Student: A phenylalanine at the very end of the target chain stands out at this site. The target is 6,7-dimethyl-8-ribityllumazine synthase: MGKINVAIVAAEFNYDVTYAMVELAKEHIKFLDANLYKVVKVPGVFDMPLAIKKVLQDEKVDCVVALGAVIEGQTEHDEIVAQHAARKIADLSLEYGKPIGLGIAGPGMSRLEAHERVSYAKRAVEAAIKMVKILREMGSNPKESEESSKDSAKAEYKTRTDYIPLSRDDFEEF

The starting design is a 65-residue minibinder: GVDVLFVIMPPDATDEEVKEAIREGVSEKYGIDEDDVPKYIRFRTMRTPDDKGKPYRLAIVFVNL

This is the structural model for those sequences.
Amino acid sequence: MGKINVAIVAAEFNYDVTYAMVELAKEHIKFLDANLYKVVKVPGVFDMPLAIKKVLQDEKVDCVVALGAVIEGQTEHDEIVAQHAARKIADLSLEYGKPIGLGIAGPGMSRLEAHERVSYAKRAVEAAIKMVKILREMGSNPKESEESSKDSAKAEYKTRTDYIPLSRDDFEEF
Amino acid sequence: GVDVLFVIMPPDATDEEVKEAIREGVSEKYGIDEDDVPKYIRFRTMRTPDDKGKPYRLAIVFVNL
């Protein structure tokens, strides 16, 4: 009924990439007229499922956006960690009946490719929010679901002008 | 929307060299007059290794269009 409450769970490993991803996600949540309810930072992608589980237990959380970056050659287990995290995240989404937007860039990419893929954060936000709306519409009567499907096919993201990231402490003066 | 531009500089780039590179990069990519660039951006710098462990100075520039 009210604004969608979004929680961000982000890995800090590869901070140049994940910092940018988190800031883009915050901006996109506001752009889509949703509420940034919580930000949880974890050391790495392996640590994400436990934090996500804790966040999903909060009744106020409508969805989670999971953000991370796995760059090739940093550890022997990069690919295994990314695959296991994604599987556990999908299981948690089903267990709690709450969408989780998956924004883990990699594995198998260079750092420069990771920089090019920070926009995955926006798509993860879009997917999470859209799924909350879909699930809410599925819980309504059949007439409303049919009409909403038509409207959803034509929905466009709203543009929010003049928004700057909220934390001044992170930014340098020009 | 908000977009991100990464500006990569040698590790010994000065603050003024970084700011000039940001101004030029944003102007070229988005068509913003160089003198107006500060009105549209926020940025943060950090040091980061490349894929081979060599450091460089990175500016992460958020462009609000």

How do they meet?

Tutor: Every structure and outcome here is computed rather than measured. That target residue, Phe174, nestles among binder Lys19, Ile22, Arg23, Pro38, Ile41 and Phe43. The binder's second strand pairs with the backbone of target Glu172, while its sheet covers the target helices bearing Asp16, Tyr19, Ala20, His115 and Val118.

Student: Are Tyr56His and Phe62Trp likely to harm binding?

Tutor: Yes, they are predicted to be very harmful. On the binder's third strand, Phe62 lies against target Tyr19, Ala20, Glu23 and Phe171, while Tyr56 only grazes the target. The mutant cannot be placed reliably. Tryptophan may be too bulky, though either substitution could be responsible.

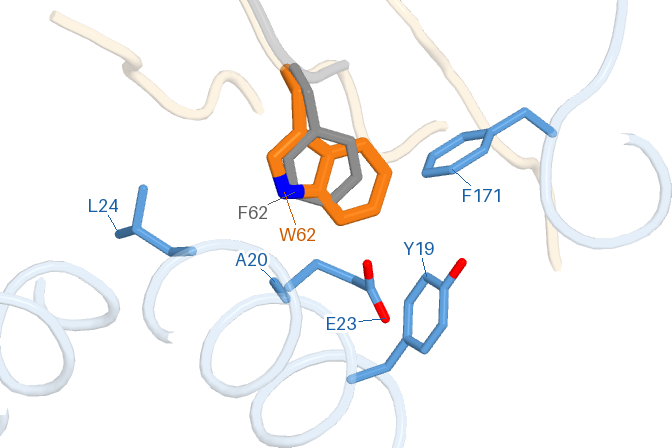
Phe62Trp beside target Tyr19, Ala20 and Phe171, with the old side chain gray, the new one orange and target residues blue. These views use one predicted model apiece and draw its polar contacts as dashes; the text goes by what most predictions agree on, which may be fewer bonds.

Student: Do Phe6Val and Pro49Tyr improve complementarity?

Tutor: No, predicted binding worsens greatly, and no dependable pose emerges. Originally, first-strand Phe6 touches target Ala20, His115 and Val118, and the backbone of second-strand Pro49 hydrogen-bonds to target Arg111. Valine may be too short to replace the ring.

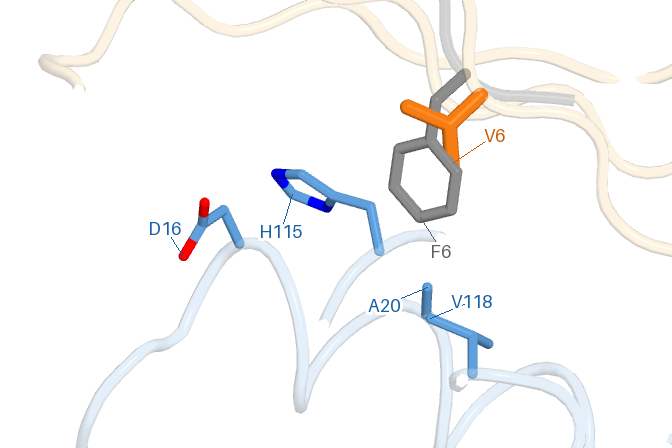
Phe6Val beside target Ala20, His115 and Val118.

Student: Will Arg42Asp and Arg44His let the binder engage more strongly?

Tutor: No, less strongly in the model. On the second strand, His44 still meets target Tyr19, but Asp42 gives up target Phe171. The binder shifts, and its Lys19 and Ile22 leave target Phe174. A carboxylate may be unwelcome near that acidic tail.

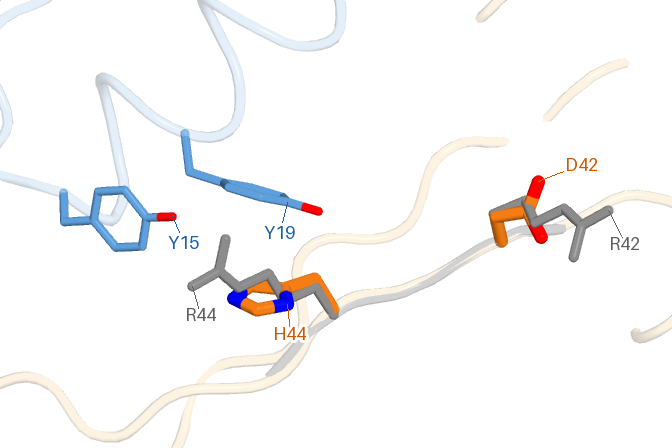
Arg42Asp and Arg44His near target Tyr15 and Tyr19, with the old binder overlaid on the new pose.

Student: Say the binder carries Phe6Tyr and Glu24Arg. Gain, loss, or no real change?

Tutor: A predicted gain, so this replaces the start as the working design. Tyr6 keeps a ring against target His115 and Val118, leaves Ala20, and hydrogen-bonds to the backbone of target Asp16. Binder Asp51 forms a salt bridge with target Arg111, though other contacts there disappear. Arg24, on the binder's first helix, has no lasting target contact, but its charge might contribute.

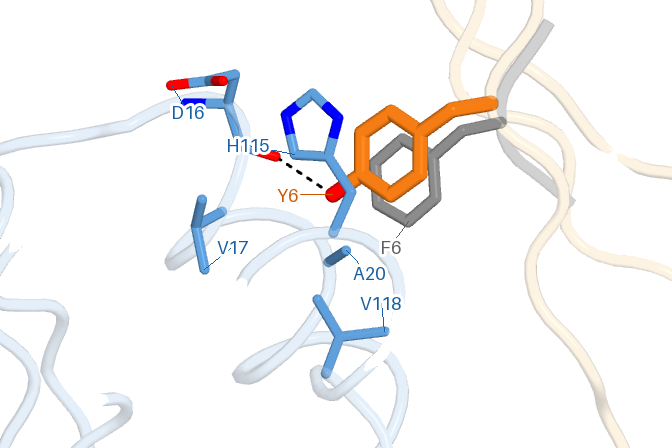
Phe6Tyr beside target Asp16, His115 and Val118.

Student: Are Val2Trp, Met46Ile and Phe62Ile likely to be harmful?

Tutor: Yes, severely so by prediction, with no trustworthy pose. Each strand is altered: Val2 normally meets target Leu24 and Lys122, Met46 meets target Tyr15 and Asp16, and Phe62 covers target Tyr19, Ala20 and Glu23. The sheet may no longer match the helices.

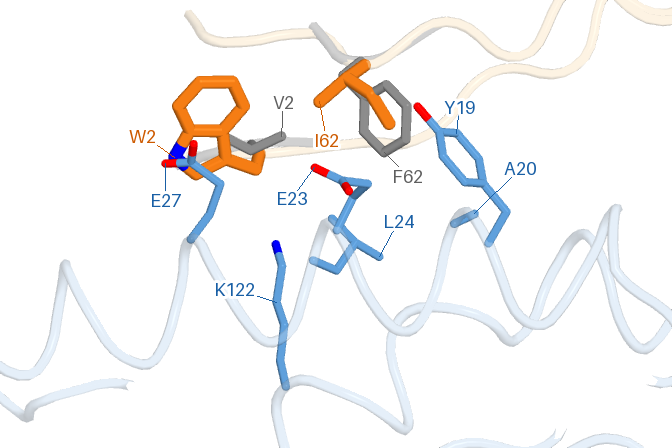
Phe62Ile and Val2Trp near target Tyr19, Leu24 and Lys122, with the mutant overlaid on the earlier pose.

Student: Do Tyr6Ile and Leu58Ala improve the fit?

Tutor: No, modelled binding worsens. Ile6 retains target His115 but loses Val118 and the hydrogen bond to Asp16, suggesting that the ring's reach matters. Third-strand position 58 only brushes target Asp16 either way.

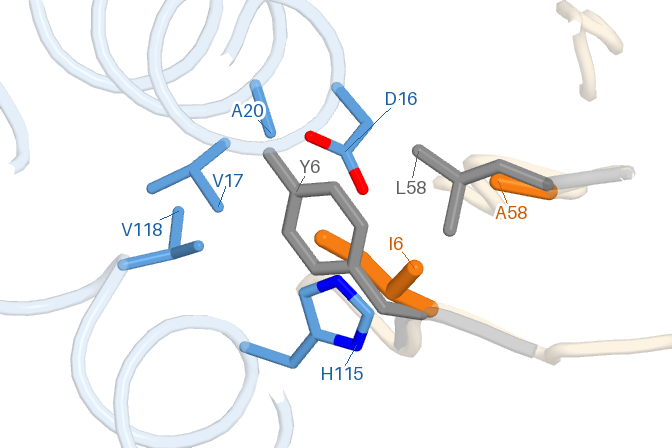
Tyr6Ile and Leu58Ala near target Asp16 and His115, with the old binder overlaid on the new pose.

Student: Will Tyr6Phe, Ile8Arg and Arg44Lys let it engage more strongly?

Tutor: Yes, more strongly by prediction, and this becomes the working design. Phe6 trades target Asp16 for Ala20 again. Where first-strand Ile8 hardly reaches target Leu112, the longer Arg8 rests against it and hydrogen-bonds to target His115. Lys44 keeps target Tyr19. Arginine plausibly helps, but its effect is not isolated.

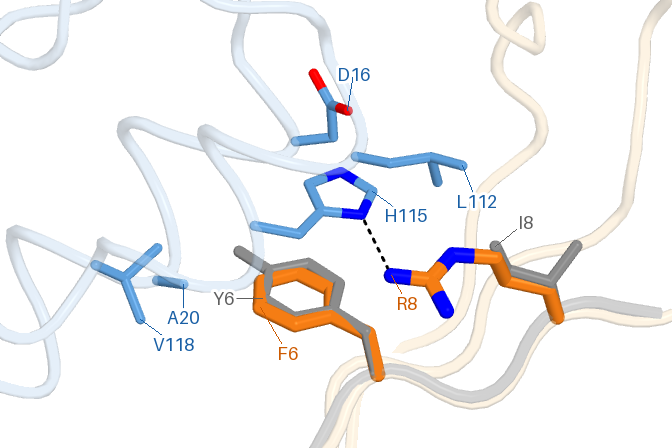
Tyr6Phe and Ile8Arg near target Leu112 and His115, with the old binder overlaid on the new pose.

Student: Suppose we add Phe6His and Arg42Glu. Gain, loss, or neither?

Tutor: A large predicted loss. His6 hydrogen-bonds to the backbone of target Asp16 but abandons Ala20 and Val118, nonpolar residues that probably prefer a less polar ring. Glu42 loses target Phe171, and the binder shifts its first helix off target Phe174.

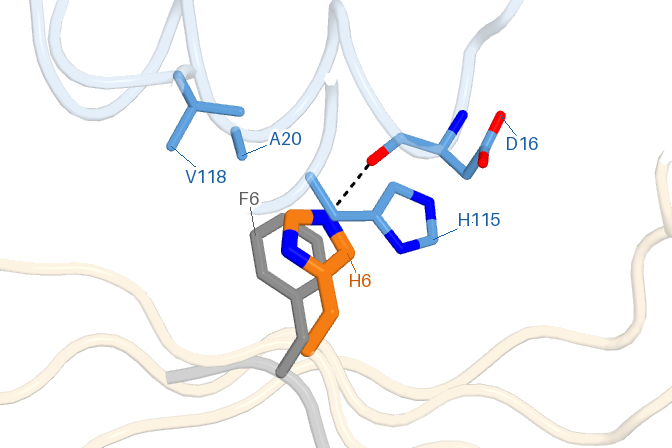
Phe6His beside target Asp16, Ala20 and His115.

Student: Are Arg42Trp and Phe43Asn likely to hurt?

Tutor: No, they are predicted to be neutral, and the working design stays. Position 42 moves from target Phe171 to Glu27, while Asn43 loses the target's tail, including the backbone pairing. The shifted binder's first helix also leaves target Phe174, although its Ile60 gains target Ala20. The contacts do not explain why these losses cost so little.

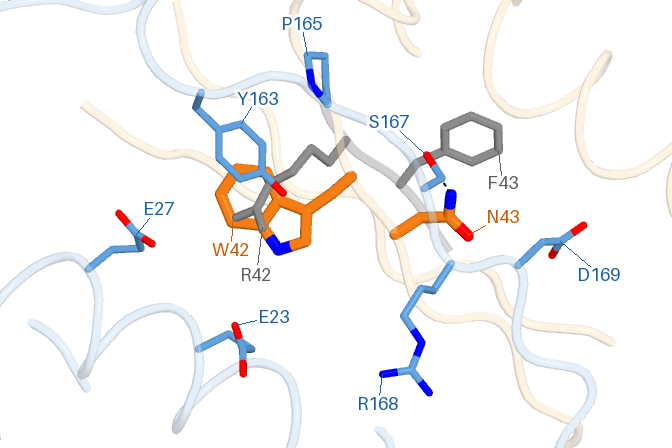
Arg42Trp and Phe43Asn with target Glu23, Glu27 and Tyr163.

Student: Do Met46His and Leu65Tyr improve complementarity?

Tutor: No, computed binding worsens. His46 keeps target Tyr15 but loses Asp16, perhaps because a rigid ring adapts less readily than methionine. Binder Pro49 also loses its hydrogen bond to target Arg111. Position 65, ending the binder's third strand, makes no consistent contact either way.

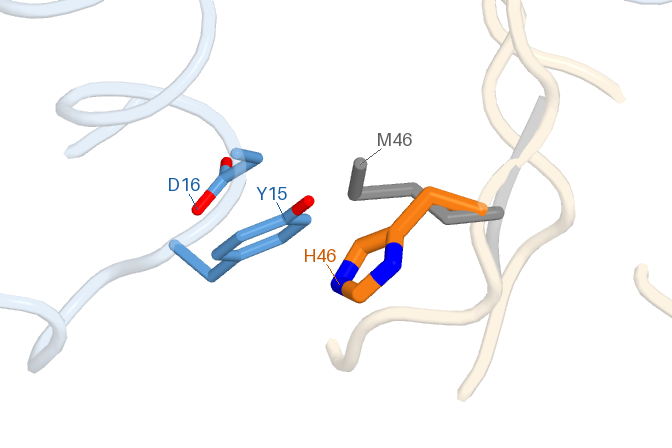
Met46His beside target Tyr15 and Asp16.

Student: Will Phe6Asp, Pro38Ala and Tyr56Phe strengthen engagement?

Tutor: No, it is predicted to be far weaker. Asp6 hydrogen-bonds to target His115 but loses Ala20 and Val118, and neighbouring binder Arg8 loses its contacts. Second-helix Ala38 still touches target Phe174, while Phe56 sheds only marginal contacts. Placing charge against a nonpolar patch is a plausible cause.

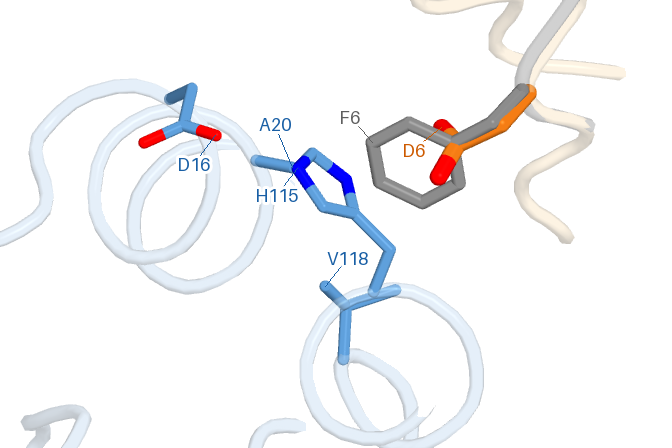
Phe6Asp beside target Ala20, His115 and Val118.

Student: Say we introduce Arg8Ile and Thr48Val. Gain, loss, or no real change?

Tutor: A large loss in the model, with a shifted pose. Second-strand Val48 settles against target Asp16, which threonine only skims, but Ile8 holds neither target Leu112 nor His115. That supports a role for arginine's length and hydrogen bonding.

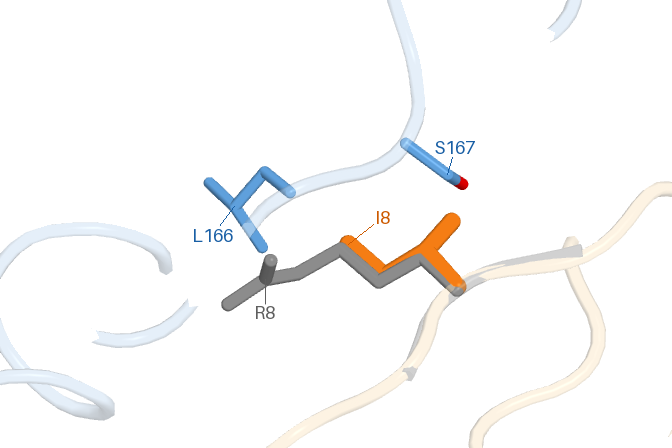
Arg8Ile with target Leu166 and Ser167, with the old binder overlaid on the new pose.

Student: Are Asp3Glu and Phe43Tyr likely to harm binding?

Tutor: No, they are expected to be neutral, and neither is kept. On the first strand, the longer Glu3 forms a salt bridge with target Lys122. Tyr43 preserves the pairing with target Glu172 and adds a hydrogen bond to the Glu173 backbone. Such polar contacts may merely repay the cost of displacing water.

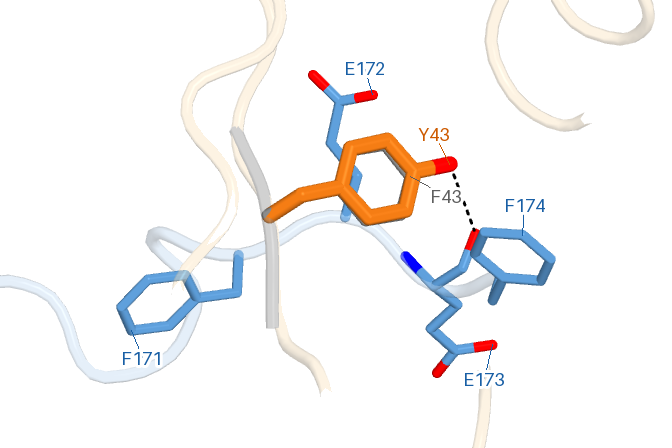
Phe43Tyr beside target Glu172, Glu173 and Phe174.

Student: Do Phe6Leu, Thr45Ser and Asp51Glu improve the fit?

Tutor: No, predicted binding worsens sharply. Leu6 retains only target His115. Second-strand Ser45 keeps the hydrogen bonds to target Glu172 but loses threonine's packing, while Glu51, in a binder loop, still holds target Arg111. Hydrophobicity alone may not suffice at position 6.

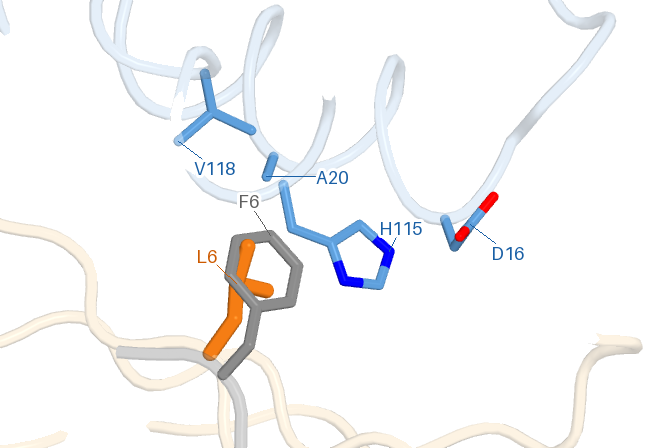
Phe6Leu beside target Ala20, His115 and Val118.

Student: Will Phe6Gln and Lys44Arg give a stronger hold?

Tutor: No, a much weaker one is predicted. Gln6 hydrogen-bonds to the backbone of target His115 but loses Ala20 and Val118. Arg44 meets target Tyr19 just as lysine does, so the missing ring seems the likelier cause.

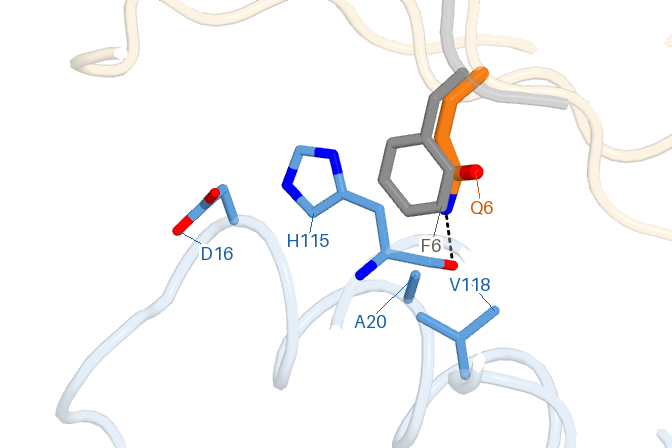
Phe6Gln beside target Ala20, His115 and Val118.

Student: Imagine Pro38Trp, Thr45Asn and Asp51Tyr together. Gain, loss, or neither?

Tutor: A predicted loss. Trp38 loses target Phe174, Asn45 loses target Glu172, and Tyr51 hydrogen-bonds to the target backbone at Glu72 instead of Arg111. The binder shifts, perhaps because the larger side chains do not fit the old arrangement.

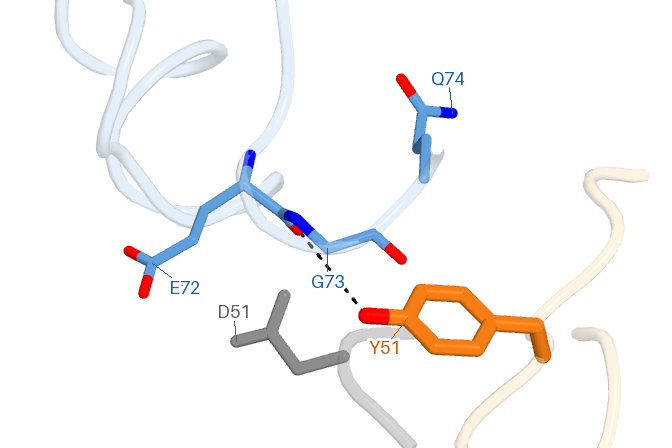
Asp51Tyr near target Glu72, Gly73 and Gln74, with the old binder overlaid on the new pose.

Student: Are Thr48Ile and Pro49Asn likely to be harmful?

Tutor: No, they are predicted to be beneficial, and both join the working design. Ile48 presses against target Asp16 and Arg111, which threonine scarcely reaches. Asn49 loses proline's backbone hydrogen bond to target Arg111, but binder Asp51 gains a salt bridge there. Fuller packing and charge pairing may outweigh that loss.

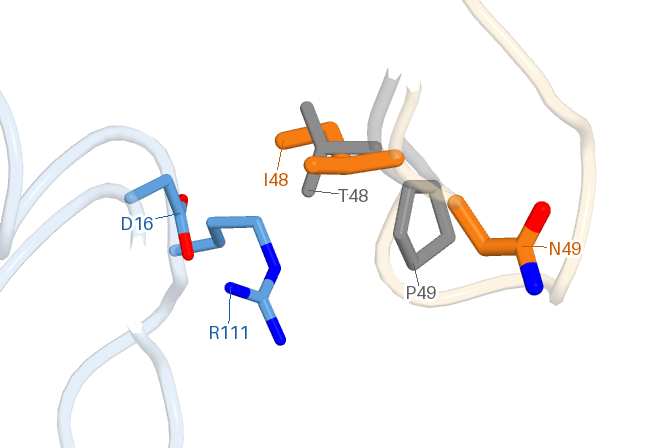
Thr48Ile and Pro49Asn beside target Asp16 and Arg111.

Student: Do Arg23Glu, Lys44Leu and Leu58Val improve complementarity?

Tutor: No, modelled binding worsens greatly. Leu44 still meets target Tyr19, but the shorter Val58 loses target His115. The pose shifts, and binder positions 22, 23, 38 and 41 all leave target Phe174. Reversing the charge at binder position 23 may repel the acidic tail.

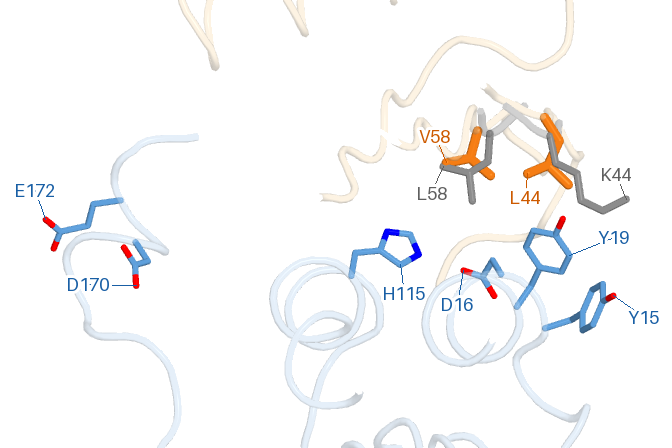
Lys44Leu and Leu58Val near target Asp16, Tyr19 and His115.

Student: Which design comes out best overall?

Tutor: The one carrying Ile8Arg, Glu24Arg, Arg44Lys, Thr48Ile and Pro49Asn, predicted to bind far better than the start, with a confidently modelled interface: GVDVLFVRMPPDATDEEVKEAIRRGVSEKYGIDEDDVPKYIRFKTMRINDDKGKPYRLAIVFVNL

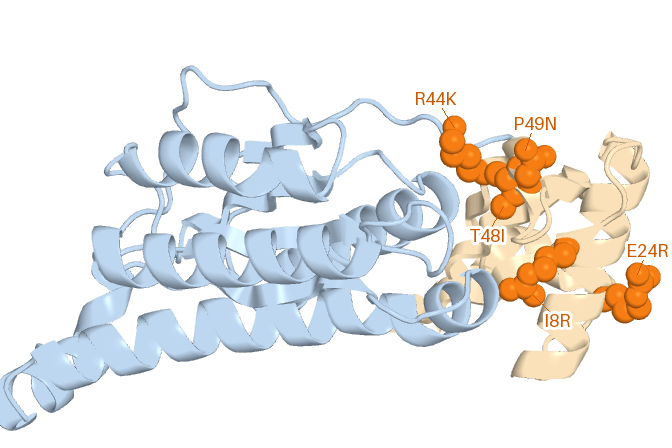
The whole final complex, with the target pale blue, the binder pale orange and side chains that differ from the start as orange spheres.

Student: So what does this target want from a binder?

Tutor: Substitutions always come in groups here, so individual preferences are inferences. The predictions favor phenylalanine or tyrosine at binder position 6, against target His115 and Val118, with a long hydrogen-bond donor, Arg8, reaching target Leu112 and His115. They favor keeping the binder's aromatic Phe62 and flexible Met46 over the target helix bearing Tyr15 and Tyr19, and placing nonpolar Ile48 and acidic Asp51 beside target Arg111.

At the tail, the best design surrounds target Phe174 with side chains from its helices and second strand, and holds target Glu172 through binder Phe43 and Thr45, although one mutant loosens that grip at no clear predicted cost. The predictions argue against small, aliphatic or strongly polar replacements at binder position 6, acids at 23 and 42, and shortening Leu58. They favor preserving broad packing, since an added hydrogen bond or salt bridge does not reliably improve modelled binding.